# Side-chain substitutions in a minibinder for an LCCL domain-containing protein

The target was an LCCL domain-containing protein from *Hucho hucho*.

Target sequence: QIIVYVCVCVVTHYPPTTPSVVPAIECDVRAGKINLPEFIAKCPSDCKQTKSQIYGTGVFASISSICNAAIHSGVITNSGGKVIVRKMAGQNIYRGSNSHGLRSLSLPKWRESFVVSVGKPKKGVIYPSTLDYIPSRPTYSKTGEVEFFF

Starting binder: DEEERFFRRLRRRIRAIADRINRRDDGDPDGSYRDIYNALKQLRRYIRRARRGRDGRYFFRAREEELESLDRLVDDLLEELEDLIEEEEQQ

Predicted complex (target, then binder):
Amino acid sequence: QIIVYVCVCVVTHYPPTTPSVVPAIECDVRAGKINLPEFIAKCPSDCKQTKSQIYGTGVFASISSICNAAIHSGVITNSGGKVIVRKMAGQNIYRGSNSHGLRSLSLPKWRESFVVSVGKPKKGVIYPSTLDYIPSRPTYSKTGEVEFFF
Amino acid sequence: DEEERFFRRLRRRIRAIADRINRRDDGDPDGSYRDIYNALKQLRRYIRRARRGRDGRYFFRAREEELESLDRLVDDLLEELEDLIEEEEQQ
């Protein structure tokens, strides 16, 4: 799966410099959309301004945005930065709070949670690829016309 | 007061939807994910009518930000339900 990408990046772009900057995720990306148990992500600046919602304190329901959860936890500031997301079993309750200039909401039991930490290199913890995202919502295929989200 | 009763009832209804999702995950279903999705869409319509006011007036202007946050929560739950429906229908 990976050999084609490596060949494109390494073989075809011969010098001068070679790695391109890792792109930031969007401010509204939710931890539940990434199908990895643990991963590193780069958060852009100004995610607080988007008001993407978060649910919980310290431990967040997986429908929470990654980057605002990281700001709420004090892991990054509104200037962005790299974070490690670790997915966990769901909690029976998520209590909202005000922390680091963001308000998180309460949520009852939710099936999947996550925590965030400073995004230092860690063995086996990778940036998500396109293949690690859960597919976009189906188009209107409920009537038997099959557009399997292709 | 009336405002607080409205929000208390609304939060209770949203909690009931989340509980239905969780019970289905636990193997104790109260309807299909699609049934839950349709119920939640009706609740979203109710919230959005309240934000715009019936007959052209806004309800609860002092707590509009809270109502907007609950609208967003409902949208977040709907998006999750869309993923769950897709996973179930691909089996």

All structures and binding effects were predicted from modelled interfaces, and none was measured.

## 1. Asp76Glu + Glu79Asp

On binder helix 3, Asp76 formed a salt bridge with target Arg30 and a hydrogen bond with Tyr55, while Glu79 bridged to target Arg30 and Lys33. The predicted outcome was a gain of affinity, and this design became the baseline. The binder shifted, with Glu76 resting against Arg30 and still bonding to Tyr55, and Asp79 keeping both bridges. Exchanging side-chain lengths may have improved the fit without altering charge.

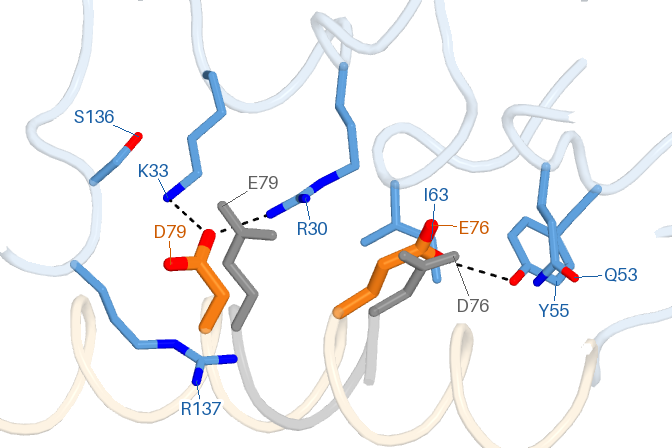
Asp76Glu + Glu79Asp near target Arg30, Lys33 and Tyr55, with old side chains gray, new ones orange and target residues blue. These views use one predicted model apiece and draw its polar contacts as dashes; some don't hold up in repeat predictions, and the text doesn't count them.

## 2. Leu73Arg + Glu76Arg

Binder Leu73 lay against target Tyr55 and Leu107, and Glu76 met target Arg30 and Tyr55. The pair rendered the binder far less sticky in the prediction and was discarded. No reliable binding arrangement emerged, so new contacts could not be assigned. Placing charge on a hydrophobic patch, or near Arg30, may have been responsible.

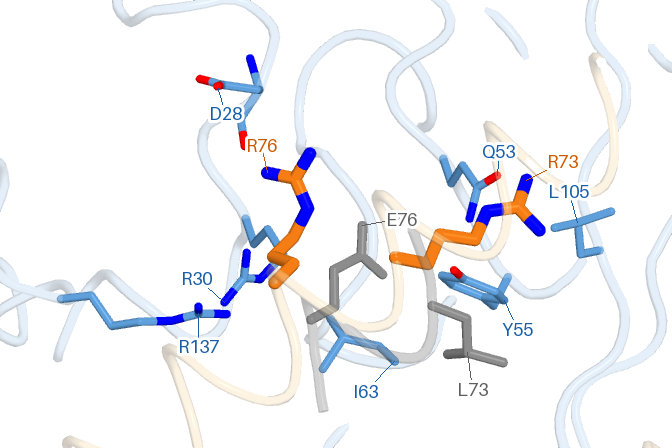
Leu73Arg + Glu76Arg overlaid on the earlier pose, near target Arg30, Tyr55 and Leu105.

## 3. Asn22Gln + Glu86Ala

Asn22, on binder helix 1, touched target Lys109 and hydrogen-bonded to its backbone; Glu86 had no lasting partner. Together the substitutions improved predicted affinity and entered the baseline. Gln22 kept the contact without the bond, Ala86 remained unengaged, and binder Leu84 settled against target Arg111. These contacts did not clearly explain the gain.

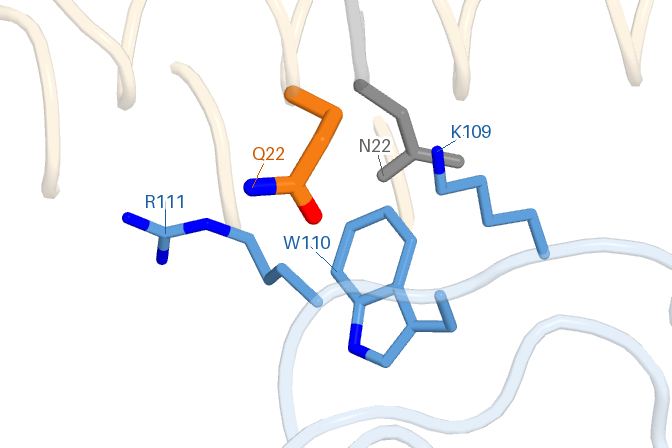
Asn22Gln beside target Lys109, Trp110 and Arg111.

## 4. Asp19Glu + Leu73Met + Glu76Asn + Glu82Gln

Binder Asp19 grazed target Lys109, Leu73 met Tyr55 and Leu107, Glu76 met Arg30 and Tyr55, and Glu82 lay against Arg137. A loss of affinity was predicted, and the baseline stood. In a shifted complex, Glu19 was unengaged, while Met73 exchanged target Leu107 for Leu105 and bonded through its backbone to Gln53. Asn76 hydrogen-bonded to target Arg30 and Tyr55, and Gln82 touched Arg137 and Phe148. Removing two acids facing arginines, or disturbing position 73, could account for the loss.

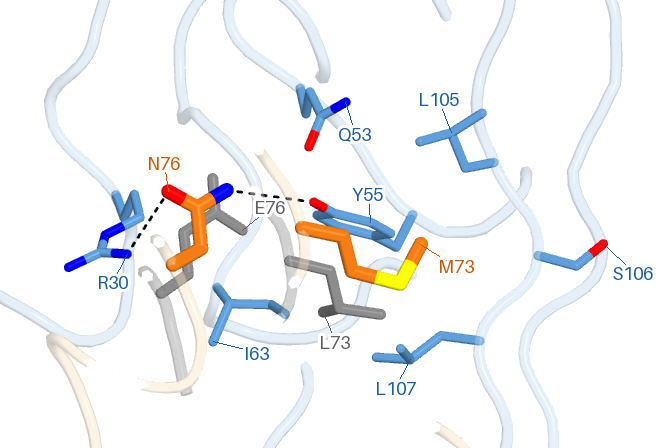
Leu73Met + Glu76Asn near target Arg30, Tyr55, Leu105 and Leu107.

## 5. Ala18Met

Ala18, on binder helix 1, only brushed target Lys109. Methionine made the modelled binder stickier and was carried forward. It reached Leu107, Pro108 and Trp110 in a target loop, probably covering nonpolar surface that alanine was too short to bury.

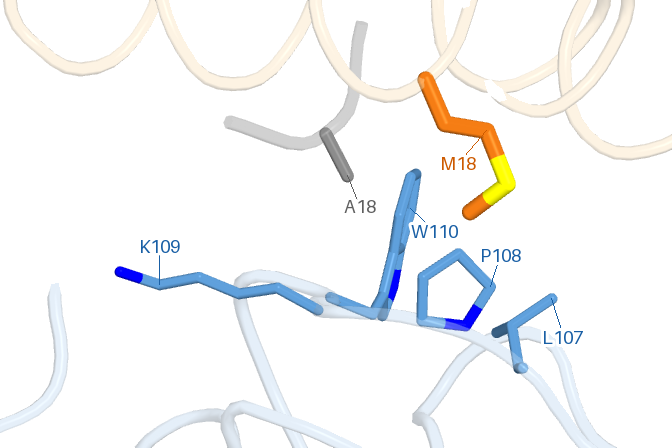
Ala18Met beside target Leu107, Pro108 and Trp110.

## 6. Ser69Asp + Glu82Asp + Glu87Arg + Gln90Ala

Of these helix 3 residues, only Ser69 consistently engaged the target, through a backbone hydrogen bond to Gln53. The set improved computed affinity and joined the baseline. Asp69 kept that bond, touched target Leu105 and formed a salt bridge with Arg103. Asp82 and Arg87 grazed target Arg137 and Ile134, respectively, and Ala90 remained free. Binder Gln22 also gained bonds to the target backbone. The new charge pair was a plausible cause, though it was not isolated.

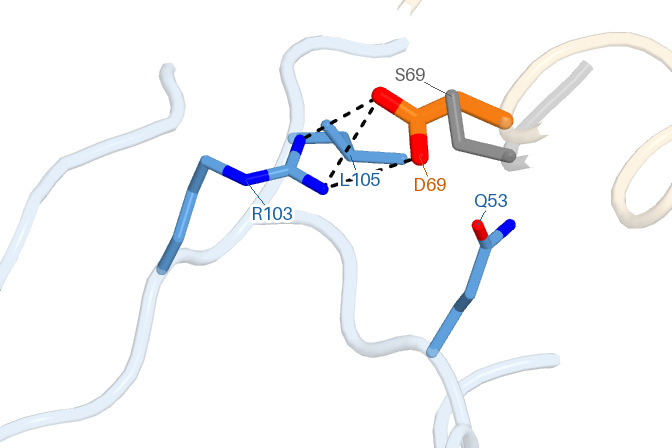
Ser69Asp near target Gln53, Arg103 and Leu105.

## 7. Glu76Arg

Binder Glu76 rested against target Arg30 and hydrogen-bonded to Tyr55. Essentially no change in affinity was predicted, so glutamate stayed. Arg76 instead bonded to target Ser52, Gln53 and Ser65 and to the backbone of Asp28 and Ile63, apparently compensating for the lost contacts. This tolerance pointed to Leu73Arg as the likelier problem in design 2, although the baseline had since changed.

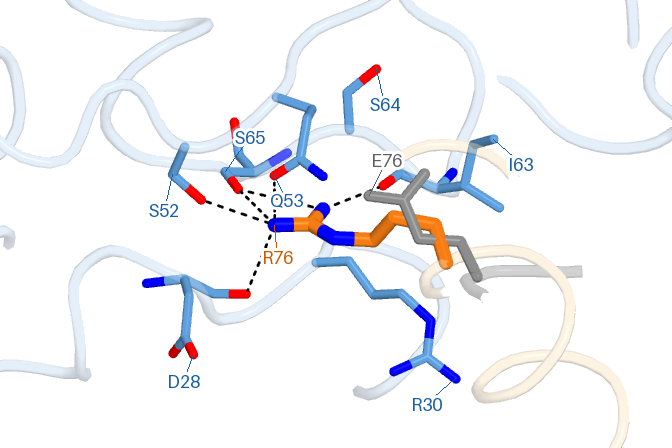
Glu76Arg among target Asp28, Ser52, Gln53, Ile63 and Ser65.

## 8. Arg72Lys + Leu73Ile

Binder Arg72 lay along target Lys51 and Gln53, bonding to the Lys51 backbone, while Leu73 met Tyr55 and Leu107. The pair left the binder much less sticky in the model and was dropped. Lys72 retained only Gln53, and Ile73 traded Leu107 for Leu105. Both substitutions preserved chemical class, suggesting that arginine's reach, leucine's shape or both mattered.

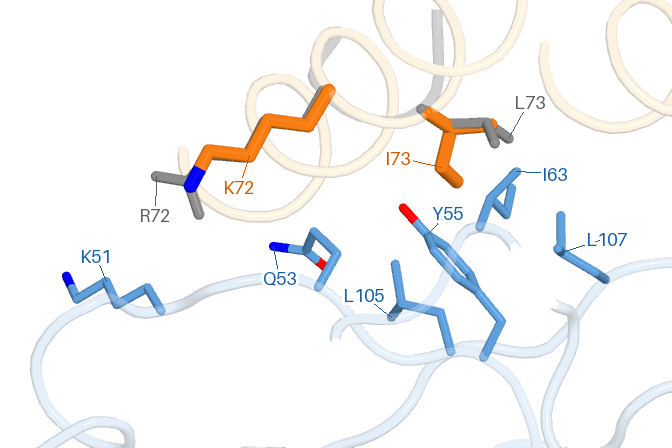
Arg72Lys + Leu73Ile near target Lys51, Gln53, Tyr55 and Leu107.

## 9. Gln22Arg + Glu76Asp

Binder Gln22 bonded to the backbone of target Lys109 and Arg111 and touched Trp110; Glu76 met Arg30 and Tyr55. Predicted affinity was roughly conserved, and neither substitution was kept. Arg22 lay against the like-charged Lys109, while Asp76 held Tyr55 and touched target Ile63. Binder Asp79 lost its salt bridges, but Asp83 gained one with target Arg30, perhaps offsetting the loss.

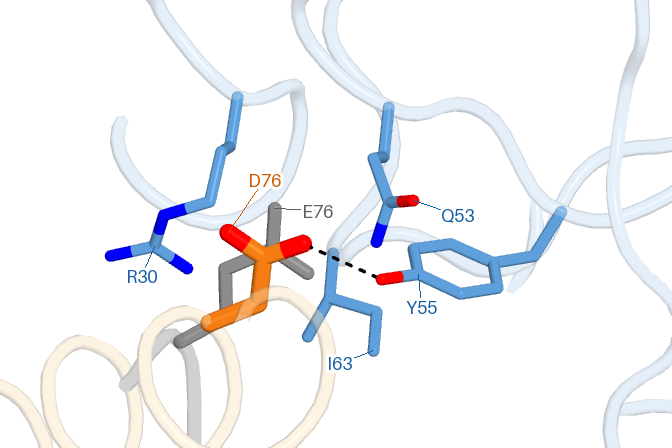
Glu76Asp near target Arg30, Tyr55 and Ile63.

## 10. Glu76Ser + Asp79Ala

Binder Glu76 contacted target Arg30 and Tyr55, and Asp79 bridged to Arg30 and Lys33. The prediction showed little change in affinity, leaving the baseline in place. Ser76 touched target Ile63, and Ala79 scarcely reached Arg30. Binder Asp83 again paired with Arg30, suggesting that neighbouring acids could stand in for one another.

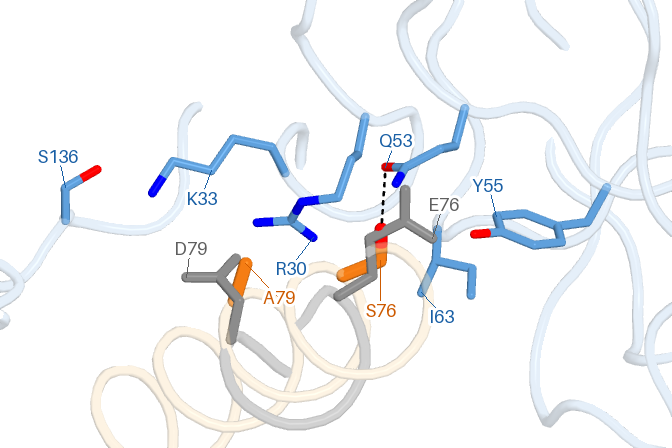
Glu76Ser + Asp79Ala near target Arg30, Lys33 and Ile63.

## 11. Glu80Ser + Ala86Trp

Binder Glu80 lay against target Trp110 and formed a salt bridge with Arg111, whereas Ala86 had no partner. The modelled binder became less sticky, and the pair was set aside. Ser80 kept Trp110 but lost the bridge. Trp86 reached target Pro135, which seemingly did not make up for the missing charge pair.

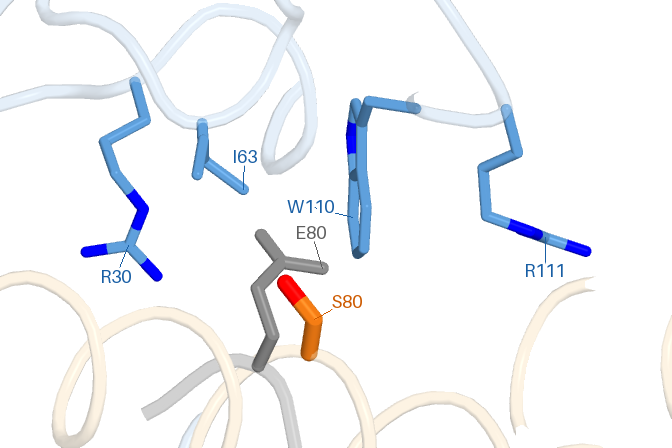
Glu80Ser near target Trp110 and Arg111.

## 12. Glu65Gln + Leu84Asp

On binder helix 3, Glu65 bridged to target Arg103, and Leu84 lightly touched Arg111. The pair gave improved predicted affinity and was adopted into the baseline. Gln65 only brushed Arg103, while Asp84 formed a salt bridge with Arg111. The exchange may have paid because binder Asp69 already paired with Arg103, and an acid suited Arg111 better than leucine did.

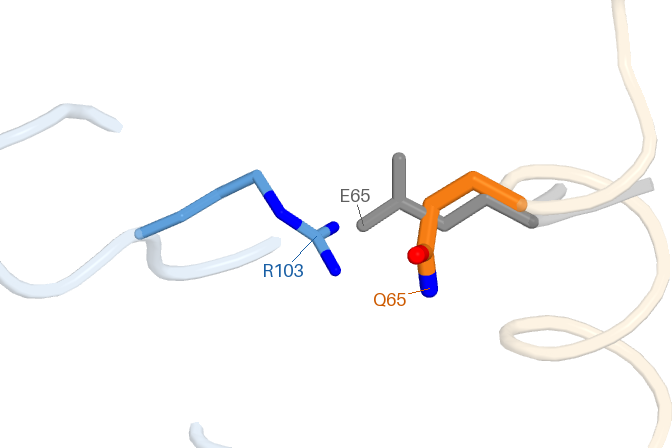
Glu65Gln beside target Arg103.

## 13. Glu2Ala + Ile14Val

Neither helix 1 residue made lasting contact with the target. Affinity was predicted to stay about level, and the baseline was retained. Both replacements also stayed clear of the interface, which probably explained their neutrality.

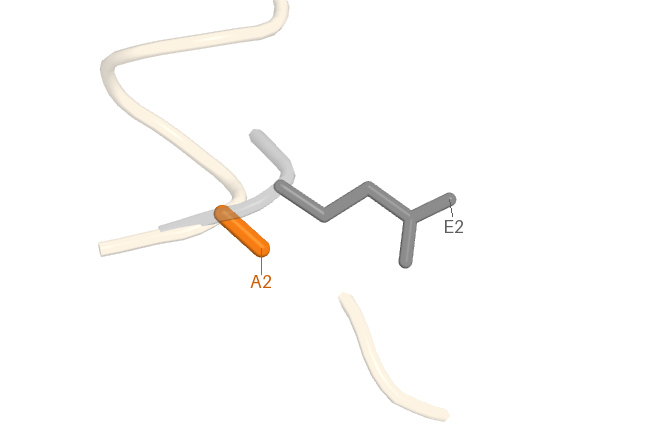
Glu2Ala, with no target residue close enough to be drawn.

## 14. Glu80Tyr

Binder Glu80 now bridged to both target Arg30 and Arg111 and lay against Ile63 and Trp110. Tyrosine made the binder far less sticky in the prediction and was rejected. It kept Trp110 and hydrogen-bonded to target Arg137, but both bridges disappeared, as did the one from binder Asp84 to Arg111. Taken with Glu80Ser, this suggested a need for negative charge here.

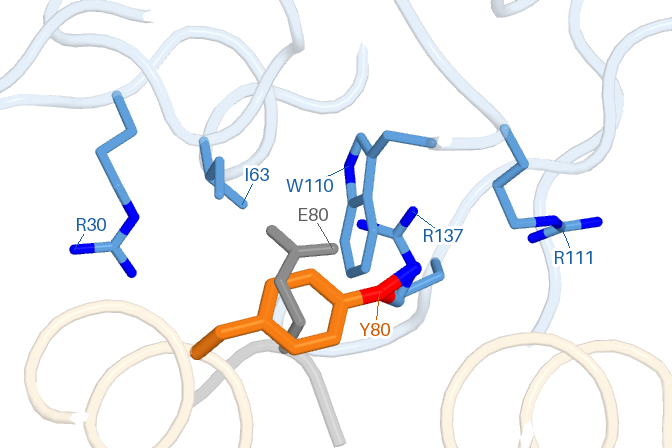
Glu80Tyr among target Arg30, Trp110, Arg111 and Arg137.

## 15. Met18Ser + Ile21Ala

Binder Met18 covered target Leu107, Pro108 and Trp110, and Ile21 also met Trp110. Predicted affinity was severely compromised, so both original residues stayed. Neither small replacement held the target, the binder moved, and its Arg15 lost target Pro108. New contacts with target Ser136 and Arg137 apparently could not replace the hydrophobic anchor on helix 1.

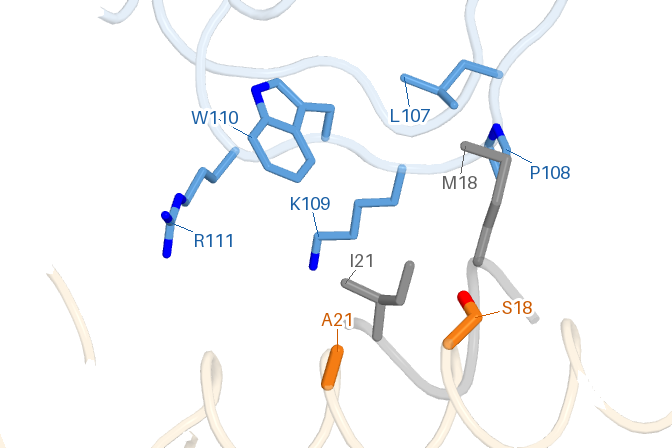
Met18Ser + Ile21Ala facing target Leu107, Pro108 and Trp110.

## 16. Met18Gln + Asp25Arg + Leu73Met + Leu77Ile

Binder Met18, Leu73 and Leu77 together covered target Tyr55, Ile63, Leu107, Pro108 and Trp110, while Asp25 bridged to Arg111. A large loss of affinity was predicted, and the baseline held. Gln18 gave up its nonpolar contacts for a bond to the target Lys109 backbone, and Arg25 faced the like-charged Arg111. Met73 kept its partners, but Ile77 lost Ile63. Reduced burial and charge repulsion were both plausible causes.

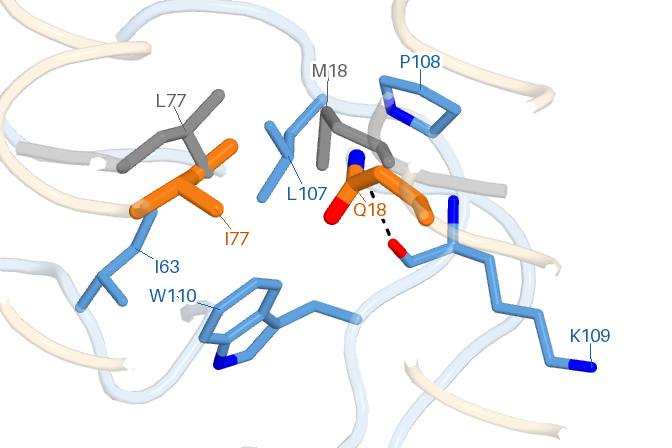
Met18Gln + Leu77Ile near target Ile63, Leu107, Lys109 and Trp110.

## 17. Asp55Ala + Glu76Ile

Asp55, in a binder loop, had no target partner; Glu76 touched target Arg30 and Ile63 and bonded to Tyr55. The modelled binder was about as sticky as before, and the pair was not retained. Ala55 stayed free, while Ile76 nestled against target Arg30, Gln53, Tyr55 and Ile63, perhaps replacing the hydrogen bond with nonpolar contact.

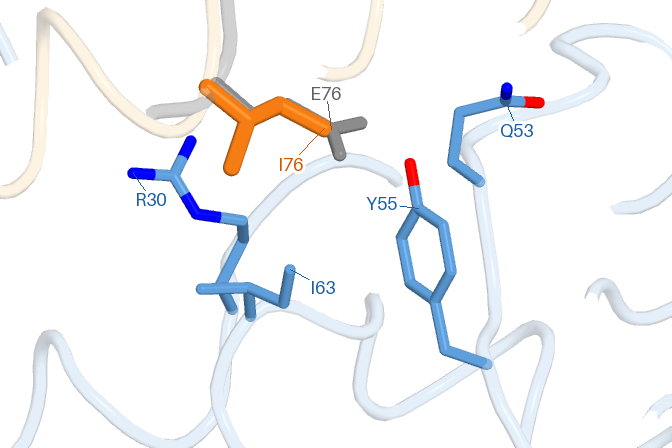
Glu76Ile among target Arg30, Gln53, Tyr55 and Ile63.

## 18. Asp1Asn

Asp1, at the binder's amino terminus, did not engage the target. Asparagine left computed affinity essentially conserved and was not adopted. It likewise found no partner, consistent with a position outside the interface.

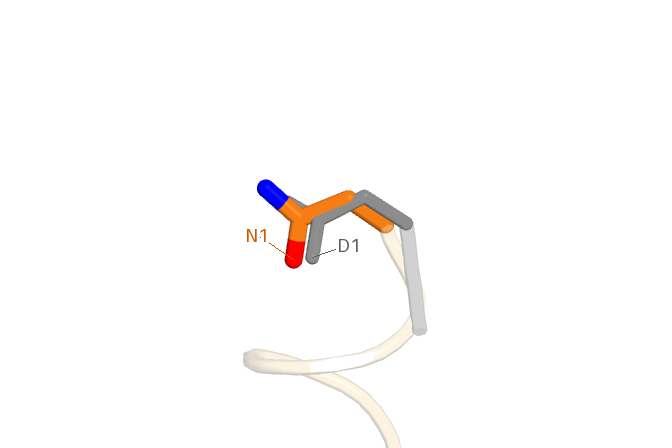
Asp1Asn, with no target residue near enough to be shown.

## The resulting binder

Design 12 was the best overall, with a confidently modelled interface and predicted binding far better than at the start. It carried Ala18Met + Asn22Gln + Glu65Gln + Ser69Asp + Asp76Glu + Glu79Asp + Glu82Asp + Leu84Asp + Glu86Ala + Glu87Arg + Gln90Ala.

Final binder: DEEERFFRRLRRRIRAIMDRIQRRDDGDPDGSYRDIYNALKQLRRYIRRARRGRDGRYFFRAREQELEDLDRLVDELLDELDDDIAREEAQ

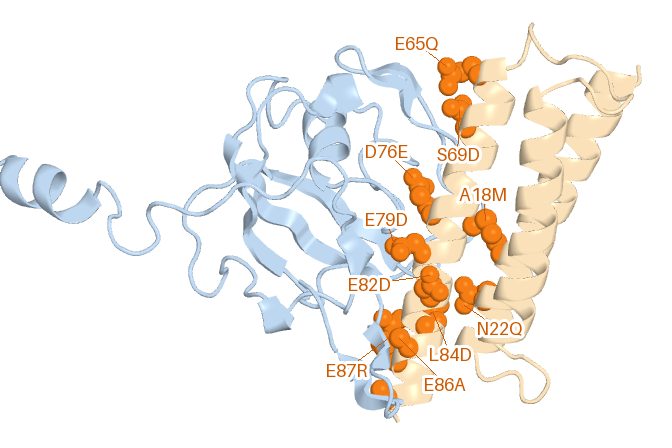
The final complex, with the target pale blue, the binder pale orange and side chains differing from the start as orange spheres.

The predictions favored a hydrophobic centre bordered by acids. Binder Met18, Ile21, Leu73 and Leu77 covered target Tyr55, Ile63, Leu107, Pro108 and Trp110, with the clearest evidence supporting a long nonpolar side chain at position 18. Every design replacing Leu73 fared worse, although none changed it alone. Binder Arg72, bonded to the target Lys51 backbone, also appeared worth keeping.

Around this centre, the predictions favored glutamate at binder position 80, between target Arg30 and Arg111. Aspartates at binder positions 25 and 84 paired with target Arg111, at 69 with Arg103, at 82 with Arg137, and at 79 and 83 with Lys33. Binder position 76 accepted acidic, basic, small and hydrophobic residues, and position 79 appeared able to spare its charge. The changes to avoid were shrinking the hydrophobic anchors or making them polar, removing the acid at position 80, and probably placing a positive charge at position 25, opposite target Arg111.